# Mutating a nanobody against a DsrE family protein

The target is a DsrE family protein from Thermoplasmatales. Its site spans helices, loops and a short stretch of strand.

Target sequence: MADKALVIISSGEEAREKALTGIMYAVNAVKYKWLDDVRIIFFGPSEKLILSDDDEIRGNIEVIQKAGIIPTACAAIARDEGIEPKLIEMGIKVEYVGSIISSLIKEGYAVLTF

Starting nanobody sequence: QVQLVESGGALVQPGGSLRLSCAASGFILNIGLLRWYRQAPGKEREWVAGMYLKSGRTSYEDSVKGRFTISRDDARNTVYLQMNSLKPEDTAVYYCNVVNRDDYWGQGTQVTVSS

The predicted pose of the binder on its target:
């Protein structure tokens, strides 16, 4: 049974409530220590959504970062959209995520997608 | 060679002060997130404070607010953690971490607060 989760947030502005639900789950799982480890990857339209001037989104990302987690965004999408520098300014690591996701699956992380 | 090096850890009495340094070589401390962590013996590493390097915005863990302050010296490519009113529970190895395009960690510096 997995005691670690990878939360992949793909939904963007078009499905904003779904993205916020995934972020909220990751925040609460970290905050209340529901799991031994929680990782978060922004993979898709969510990479632009998290750059909005939304206090809820920024506040939630700060909670994750304070817990010692490094949120990651997909480099391919970030570069195609020209948003990589803004993501880095927010303290979000920008990497090709395919191998990272695969490695976490091999380590026994349960994958949740939003 | 790319690295972060912490320094300034020492043995101090309760109520004392220390200033830790985090010096970067091989890259510039101008973008990304710099964080201070600490790890006491037998405990998990915990976040202490952070600075968003471009904006200069800082944040602090509740138990250190008002006592610890992050500052920077761009000419020396160094970030500092000023620690005042030190308590025995601040005893730990303190680590500097920077996340920009890569994820960098220093080797840590020991702070011991004991009478």
């Amino acid at each position: 049974m997995a005691d670690k989760a990878l939360v992949i947030i793909s939904s963007g502005e078009e499905a904003r409530e779904k993205a916020l639900t995934g972020i909220m789950y990751a925040v609460n799982a970290v905050k209340y220590k529901w799991l031994d480890d929680v990782r978060i990857i922004f993979f898709g339209p969510s990479e632009k959504l998290i750059l909005s001037d939304d206090d809820e989104i920024r506040g939630n990302i700060e909670v994750i970062q304070k817990a010692g987690i490094i949120p990651t965004a997909c480099a391919a999408i970030a570069r195609d959209e020209g948003i990589e520098p803004k993501l880095i300014e927010m303290g979000i690591k920008v990497e090709y995520v395919g191998s990272i996701i695969s490695s976490l699956i091999k380590e026994g992380y349960a994958v949740l997608t939003f | 060679q790319v690295q972060l090096v912490e320094s300034g850890g020492a043995l101090v009495q309760p109520g004392g002060s220390l200033r830790l340094s985090c010096a970067a070589s091989g890259f510039i401390l101008n973008i990304g997130l710099l964080r201070w962590y600490r790890q006491a013996p037998g405990k998990e590493r915990e976040w202490v404070a952070g600075m968003y390097l471009k904006s200069g915005r800082t944040s602090y863990e509740d138990s250190v607010k008002g006592r610890f302050t992050i500052s920077r010296d761009d000419a020396r490519n160094t970030v500092y953690l000023q620690m005042n009113s030190l308590k025995p529970e601040d005893t730990a190895v303190y680590y500097c971490n920077v996340v920009n395009r890569d994820d960098y960690w220093g080797q840590g510096t020991q702070v011991t607060v004991s009478s």

The structures and changes in binding described here are all computed, not measured. Numbering is sequential along each chain and follows no antibody scheme.

In the starting binder, Tyr52 of CDR2 hydrogen-bonds to target Gln65. Binder Lys54, Arg57 and Arg101 form salt bridges with target Glu89, Glu62 and Glu84, respectively, while framework Tyr37 and Trp47 rest against target Gly68 and Lys66. Each candidate is made from, and compared with, the incumbent, the best design so far.

## Phenylalanine in place of Leu33, arginine in place of Tyr52

Is this variant expected to keep, gain or lose binding to the target?

Prediction: Likely to lose binding. Leu33 in CDR1 and Tyr52 both meet target Gln65 in the incumbent, and the tyrosine also touches target Met90. The candidate cannot be placed reliably, so its contacts are unknown and neither mutation can be singled out.

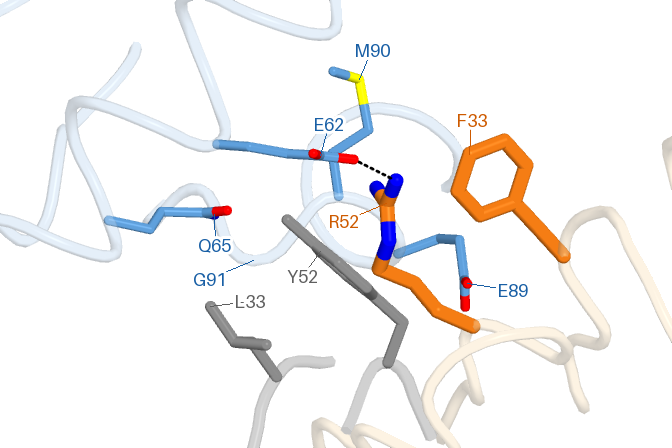
Phenylalanine and arginine (orange) in place of Leu33 and Tyr52 (gray), with target residues including Gln65 and Met90 (blue). Each close-up shows one of several predicted models, with close polar atoms joined by dashes; the text goes by what most predictions agree on, which may be fewer bonds.

## Phenylalanine in place of Tyr52, glutamine in place of Arg101

What happens to binding when the binder carries Phe52 and Gln101?

Prediction: Binding probably deteriorates. Phenylalanine lacks the hydroxyl for a hydrogen bond to target Gln65, and glutamine in CDR3 lacks the charge for a salt bridge with target Glu84. Either loss could matter, but no dependable model of the complex emerges.

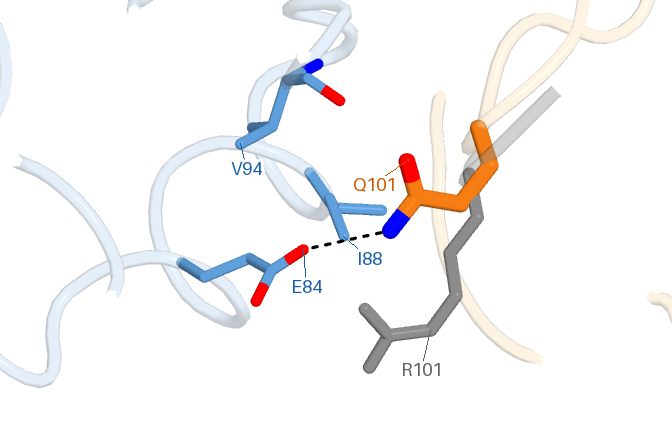
Glutamine in place of Arg101, with target Glu84, Ile88 and Val94.

## Tyrosine in place of Asn100

Is the effect of Tyr100 on affinity positive, negative or null?

Prediction: Roughly null. The asparagine in CDR3 only grazes target Ile88 and Lys93, whereas tyrosine settles against that isoleucine. Elsewhere, binder Arg101 gains a backbone hydrogen bond with target Val94, and binder Asp102 a salt bridge with target Lys93. The added contacts bring no evident benefit, and the incumbent stays.

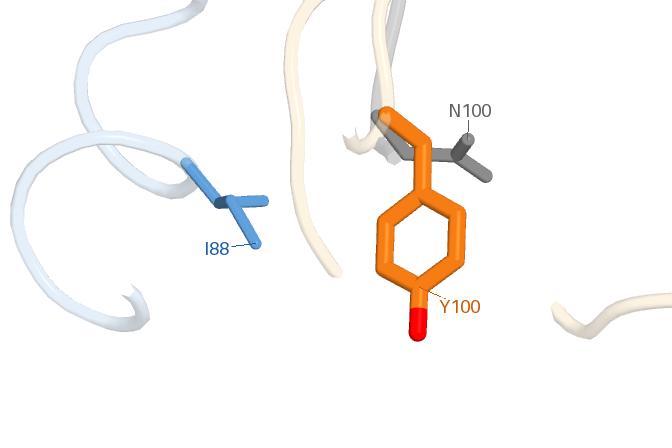
Tyrosine in place of Asn100, with target Ile88.

## Threonine in place of Ile31

Should the Thr31 variant keep, gain or lose binding?

Prediction: Likely to gain a great deal. Isoleucine in CDR1 lies against target Ile88 and Glu89, which threonine scarcely reaches. A smaller, polar side chain may sit more comfortably beside the glutamate, though the contacts alone do not explain so large a gain. Thr31 is carried forward.

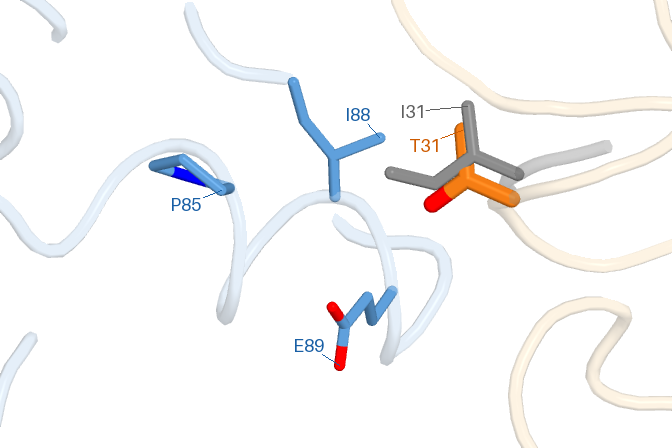
Threonine in place of Ile31, with target Pro85, Ile88 and Glu89.

## Valine in place of Tyr52, isoleucine in place of Arg101

What becomes of binding with Val52 and Ile101?

Prediction: It probably deteriorates sharply. In the incumbent, Tyr52 touches target Glu62 and Met90 and hydrogen-bonds to target Gln65, while Arg101 pairs with target Glu84. The candidate's placement is uncertain, but neither hydrocarbon side chain could supply those polar interactions.

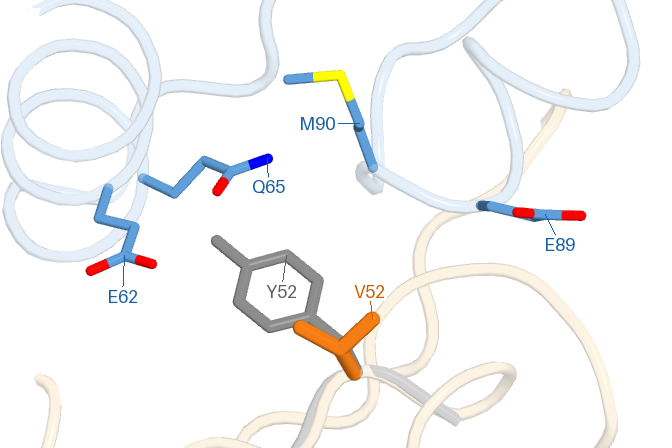
Valine in place of Tyr52, overlaid on the incumbent's pose, with target Glu62, Gln65 and Met90.

## Leucine in place of Ser59, glutamate in place of Asp103

Is the effect of this pair on affinity positive, negative or null?

Prediction: Positive. Ser59 in CDR2 hardly meets target Lys66, whereas leucine leans on target Glu62. In CDR3, Asp103 touches target Ile70, and the longer glutamate forms a salt bridge with target Lys93. Binder Arg57 also escapes the like charge of target Arg58, although binder Arg35 loses its bond to the backbone of target Gln65. Packing and charge pairing may both help, and both mutations are carried forward.

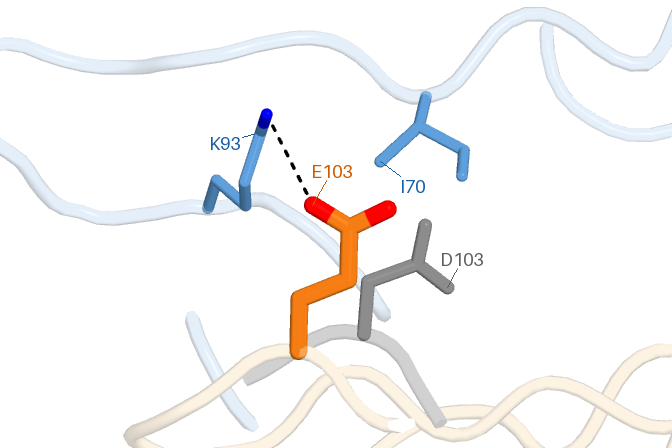
Glutamate in place of Asp103, with target Ile70 and Lys93.

## Serine in place of Arg35, glycine in place of Arg101

What happens to binding when the binder carries Ser35 and Gly101?

Prediction: Binding probably improves greatly. Arg35 in CDR1 contacts target Gln65, Ile70 and Gly91, while serine makes no lasting contact. Gly101 gives up the salt bridge with target Glu84 but forms backbone-to-backbone hydrogen bonds with target Ile92 and Val94. Binder Val99 also gains packing against target Gly91 and Ile92.

Removing long side chains plausibly lets CDR3 lie closer to the target's strand, though each mutation's share is unknown. Both join the incumbent.

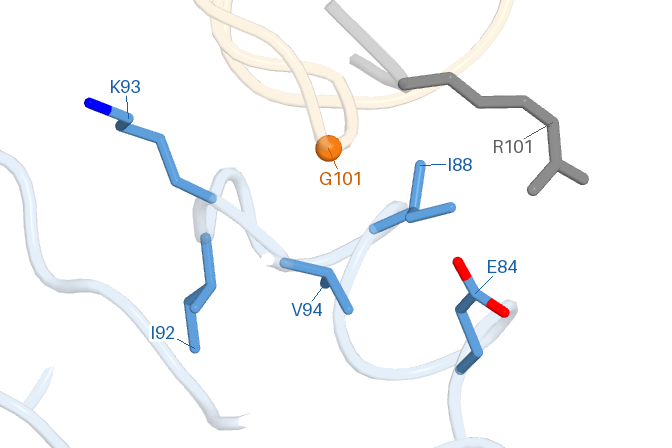
Glycine in place of Arg101, with target Glu84, Ile92 and Val94.

## Valine in place of Tyr52, isoleucine in place of Val99

Is this candidate expected to keep, gain or lose binding?

Prediction: Likely to lose heavily. Val52 gives up the tyrosine's contacts with target Glu62, Gln65 and Met90 and merely brushes target Glu89. Ile99 retains target Ile70 and Gly91 but loses Ile92 and Lys93, and the backbone bonds of binder Gly101 disappear. New framework hydrogen bonds apparently fail to compensate.

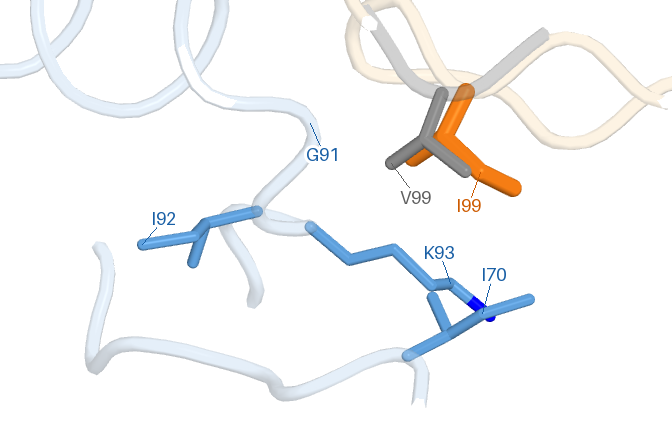
Isoleucine in place of Val99, with target Ile70, Gly91, Ile92 and Lys93.

## Tyrosine in place of Thr31, lysine in place of Tyr52

Do Tyr31 and Lys52 have a positive, negative or null effect on affinity?

Prediction: Negative. Tyr31 makes fuller contact with target Glu89 than threonine does. Lys52 still hydrogen-bonds to target Gln65 but loses the ring's packing. This suggests that the bond alone is insufficient, although renewed bulk at binder position 31 may also cost something.

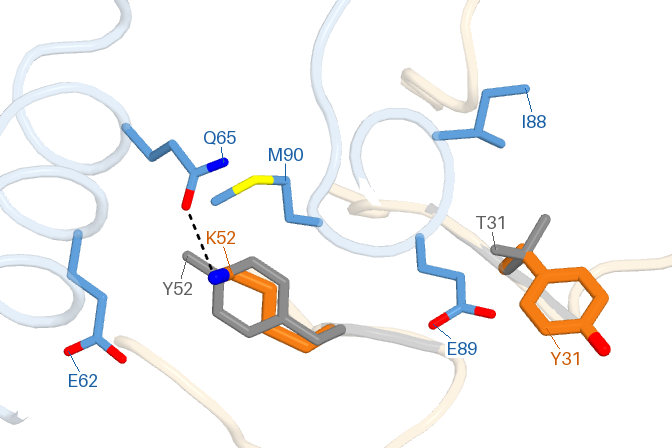
Tyrosine in place of Thr31 and lysine in place of Tyr52, with target Gln65, Glu89 and Met90.

## Tyrosine in place of Asn97, isoleucine in place of Gly101

Should the variant with Tyr97 and Ile101 keep, gain or lose binding?

Prediction: Likely to lose binding. Tyr97 in CDR3 rests on target Ile70, which the asparagine only skims. However, Ile101 loses the backbone bonds to target Ile92 and Val94, and binder Val99 parts from target Ile70 and Ile92. Bulk at either position may hold the loop away from the strand.

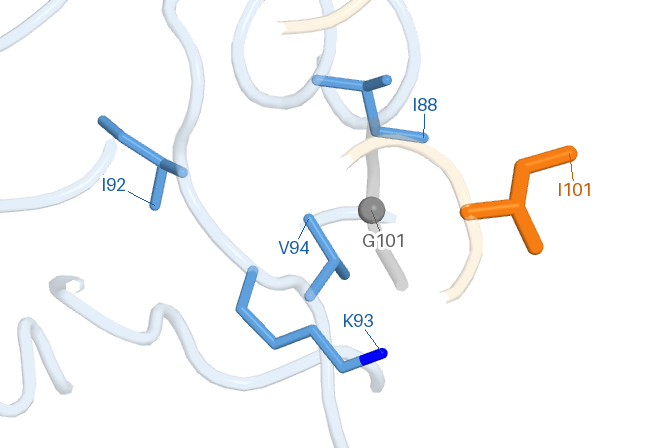
Isoleucine in place of Gly101, with target Ile88, Ile92 and Val94.

## Leucine in place of Gly32, glutamate in place of Arg57

How does binding respond to Leu32 and Glu57?

Prediction: It probably deteriorates severely. Gly32 in CDR1 lies just within reach of target Ile88, Glu89 and Gly91, where leucine may not fit. Glu57 puts a negative charge where arginine pairs with target Glu62. Crowding and repulsion are both plausible, but there is no trustworthy structure to check.

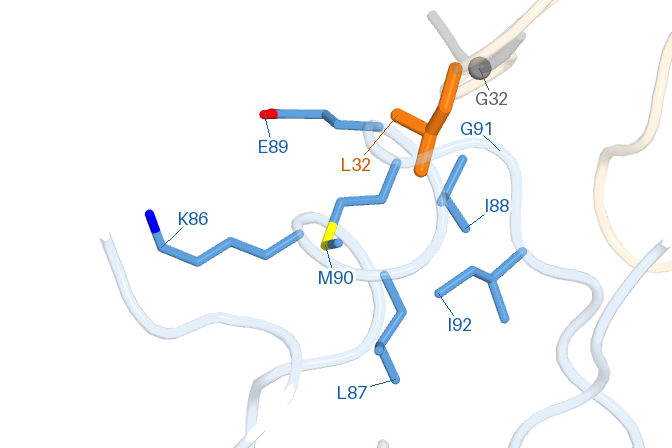
Leucine in place of Gly32, overlaid on the incumbent's pose, with target Ile88, Glu89 and Gly91.

## Aspartate in place of Thr31, glutamate in place of Asn97

Is the effect of these mutations on affinity positive, negative or null?

Prediction: Strongly negative. The original residues make only glancing contacts, and the candidate finds no convincing position on the target. Asp31 might be repelled by target Glu89, or the charge of Glu97 might sit poorly beside the target's hydrophobic Ile70.

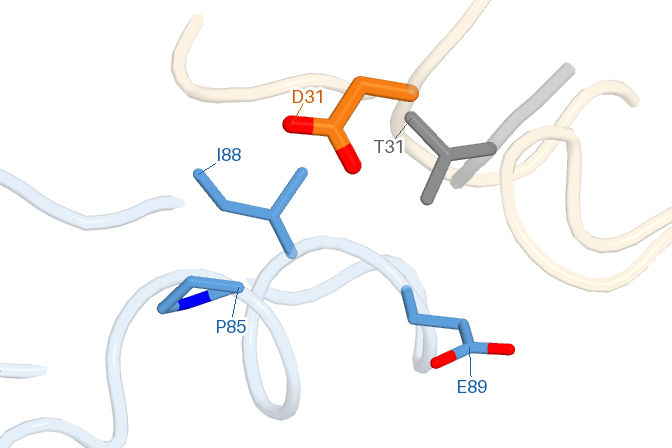
Aspartate in place of Thr31, with target Pro85, Ile88 and Glu89.

## Proline in place of Tyr52, serine in place of Arg57

Is this variant expected to keep, gain or lose binding?

Prediction: Likely to lose binding. Neither new residue holds a steady contact, so CDR2 gives up the tyrosine's packing, its hydrogen bond to target Gln65 and the salt bridge to target Glu62. Both replacements are probably too short to reach these partners.

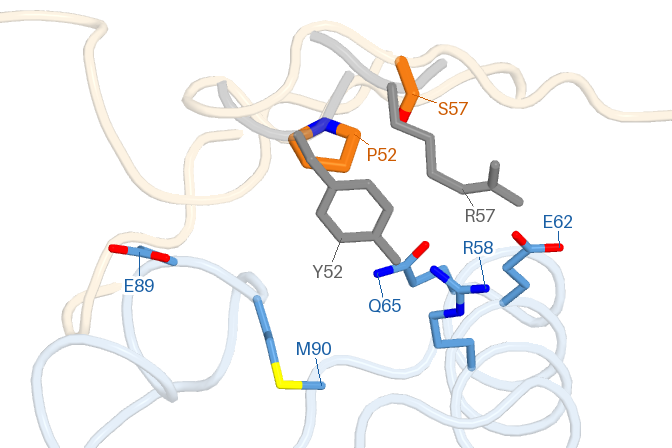
Proline in place of Tyr52 and serine in place of Arg57, with target Glu62, Gln65 and Met90.

## Isoleucine in place of Val99

What happens to binding when Ile99 is the only mutation?

Prediction: Binding probably stays level. Like valine, isoleucine fits against target Ile70, Gly91, Ile92 and Lys93, although binder Gly101 loses its bond to target Ile92. The incumbent stays. This tolerance suggests that the heavy loss with Val52 and Ile99 together comes from removing Tyr52, or from the combination.

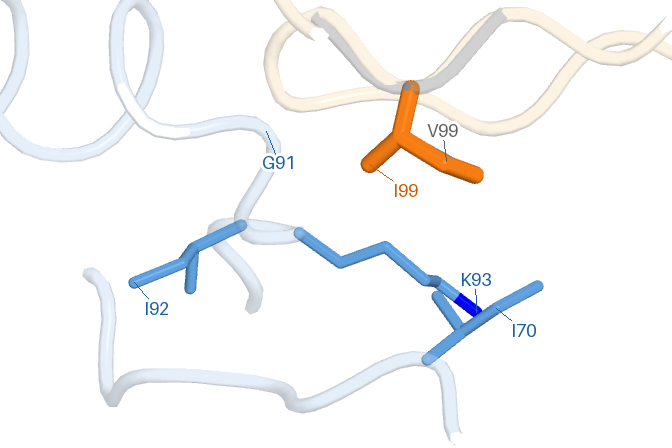
Isoleucine in place of Val99, with target Ile70, Gly91, Ile92 and Lys93.

## Glutamine in place of Gly32, tyrosine in place of Val99

Do Gln32 and Tyr99 have a positive, negative or null effect on affinity?

Prediction: Strongly negative. The incumbent's Gly32 and Val99 both lie near target Gly91, and both replacements are much larger. They may crowd that target loop, though the complex is too uncertain to show new contacts.

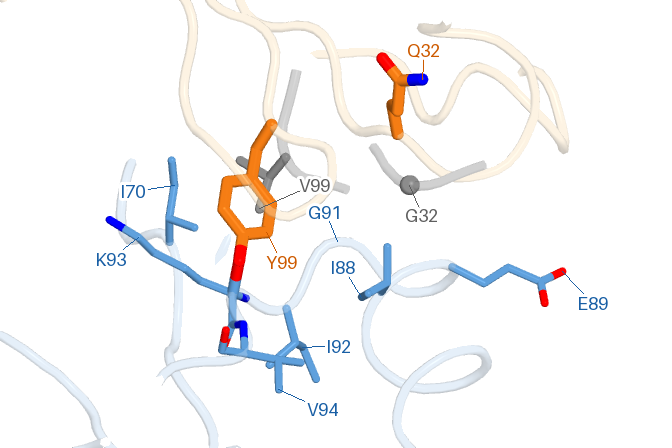
Glutamine in place of Gly32 and tyrosine in place of Val99, with target Ile70, Glu89 and Gly91.

## Aspartate in place of Asn100

Should the Asp100 variant keep, gain or lose binding?

Prediction: Likely to keep it. Both side chains only brush target Ile88, so the new charge seems to have little to act on. This agrees with the level result for Tyr100, and the incumbent is unchanged.

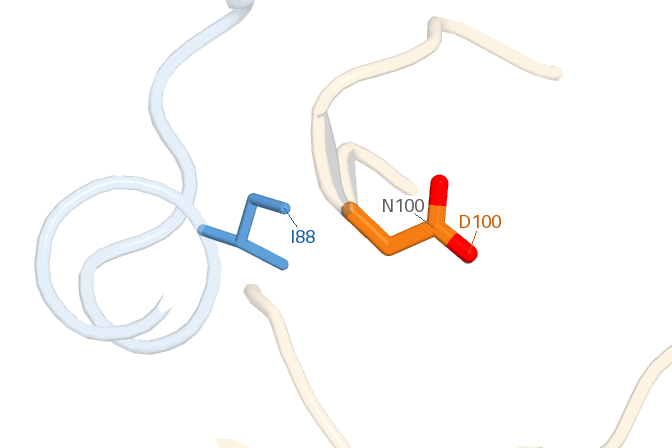
Aspartate in place of Asn100, with target Ile88.

## Tyrosine in place of Gly32, histidine in place of Asn97

What becomes of binding with Tyr32 and His97?

Prediction: It probably deteriorates sharply. Tyr32 meets target Ile88 and His97 meets target Ile70, both more fully than before. Yet binder Val99 and Gly101 lose hold of target Ile92, framework Glu44 loses a salt bridge with target Lys33, and binder Asp102 nears the like charge of target Glu95. The added rings may shift the binder out of its close fit.

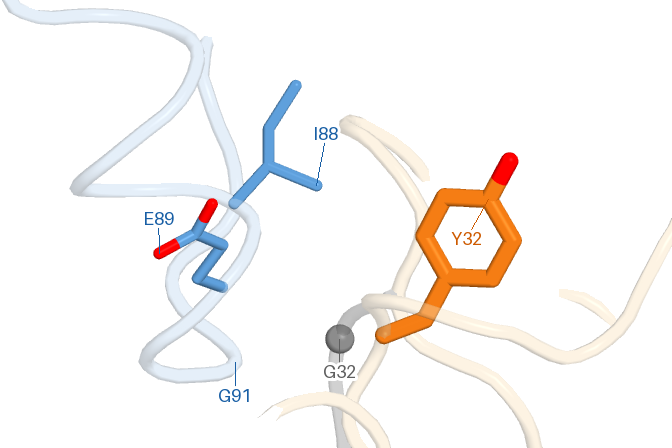
Tyrosine in place of Gly32, with target Ile88, Glu89 and Gly91.

## What this target wants from a binder

The best design carries Thr31, Ser35, Leu59, Gly101 and Glu103. It is predicted to bind far better than the starting nanobody, with a confidently modelled interface.

Final sequence: QVQLVESGGALVQPGGSLRLSCAASGFILNTGLLSWYRQAPGKEREWVAGMYLKSGRTLYEDSVKGRFTISRDDARNTVYLQMNSLKPEDTAVYYCNVVNGDEYWGQGTQVTVSS

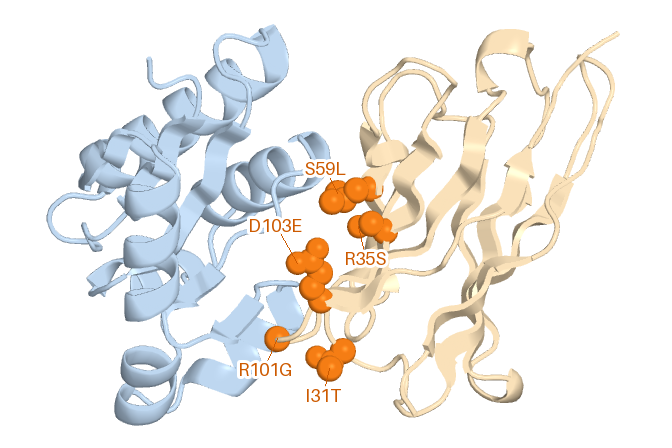
The final complex, with the target pale blue, the binder pale orange and the mutated side chains as orange spheres.

Against the target's helices, the predictions favor tyrosine at binder position 52, combining a ring for packing with a hydrogen bond to target Gln65. Every candidate replacing it fares worse, though each carries a second mutation. Nearby, the binder's positive Lys54 and Arg57 complement target Glu89 and Glu62, and binder Leu59 adds packing.

Along the target's strand, they favor a compact CDR3: valine or isoleucine at 99, glycine at 101 bonding to the target's backbone, and glutamate at 103 reaching target Lys93. Small polar residues appear to suit binder positions 31 and 35, though only Thr31 is tested alone. Binder position 100 tolerates both tyrosine and aspartate.

On the evidence of paired mutations, the predictions argue against bulk at binder positions 32, 97 and 101, an aromatic ring at 99, and acidic residues at 31 or 57, which face target glutamates. They favor preserving the close fit over adding contacts at its expense.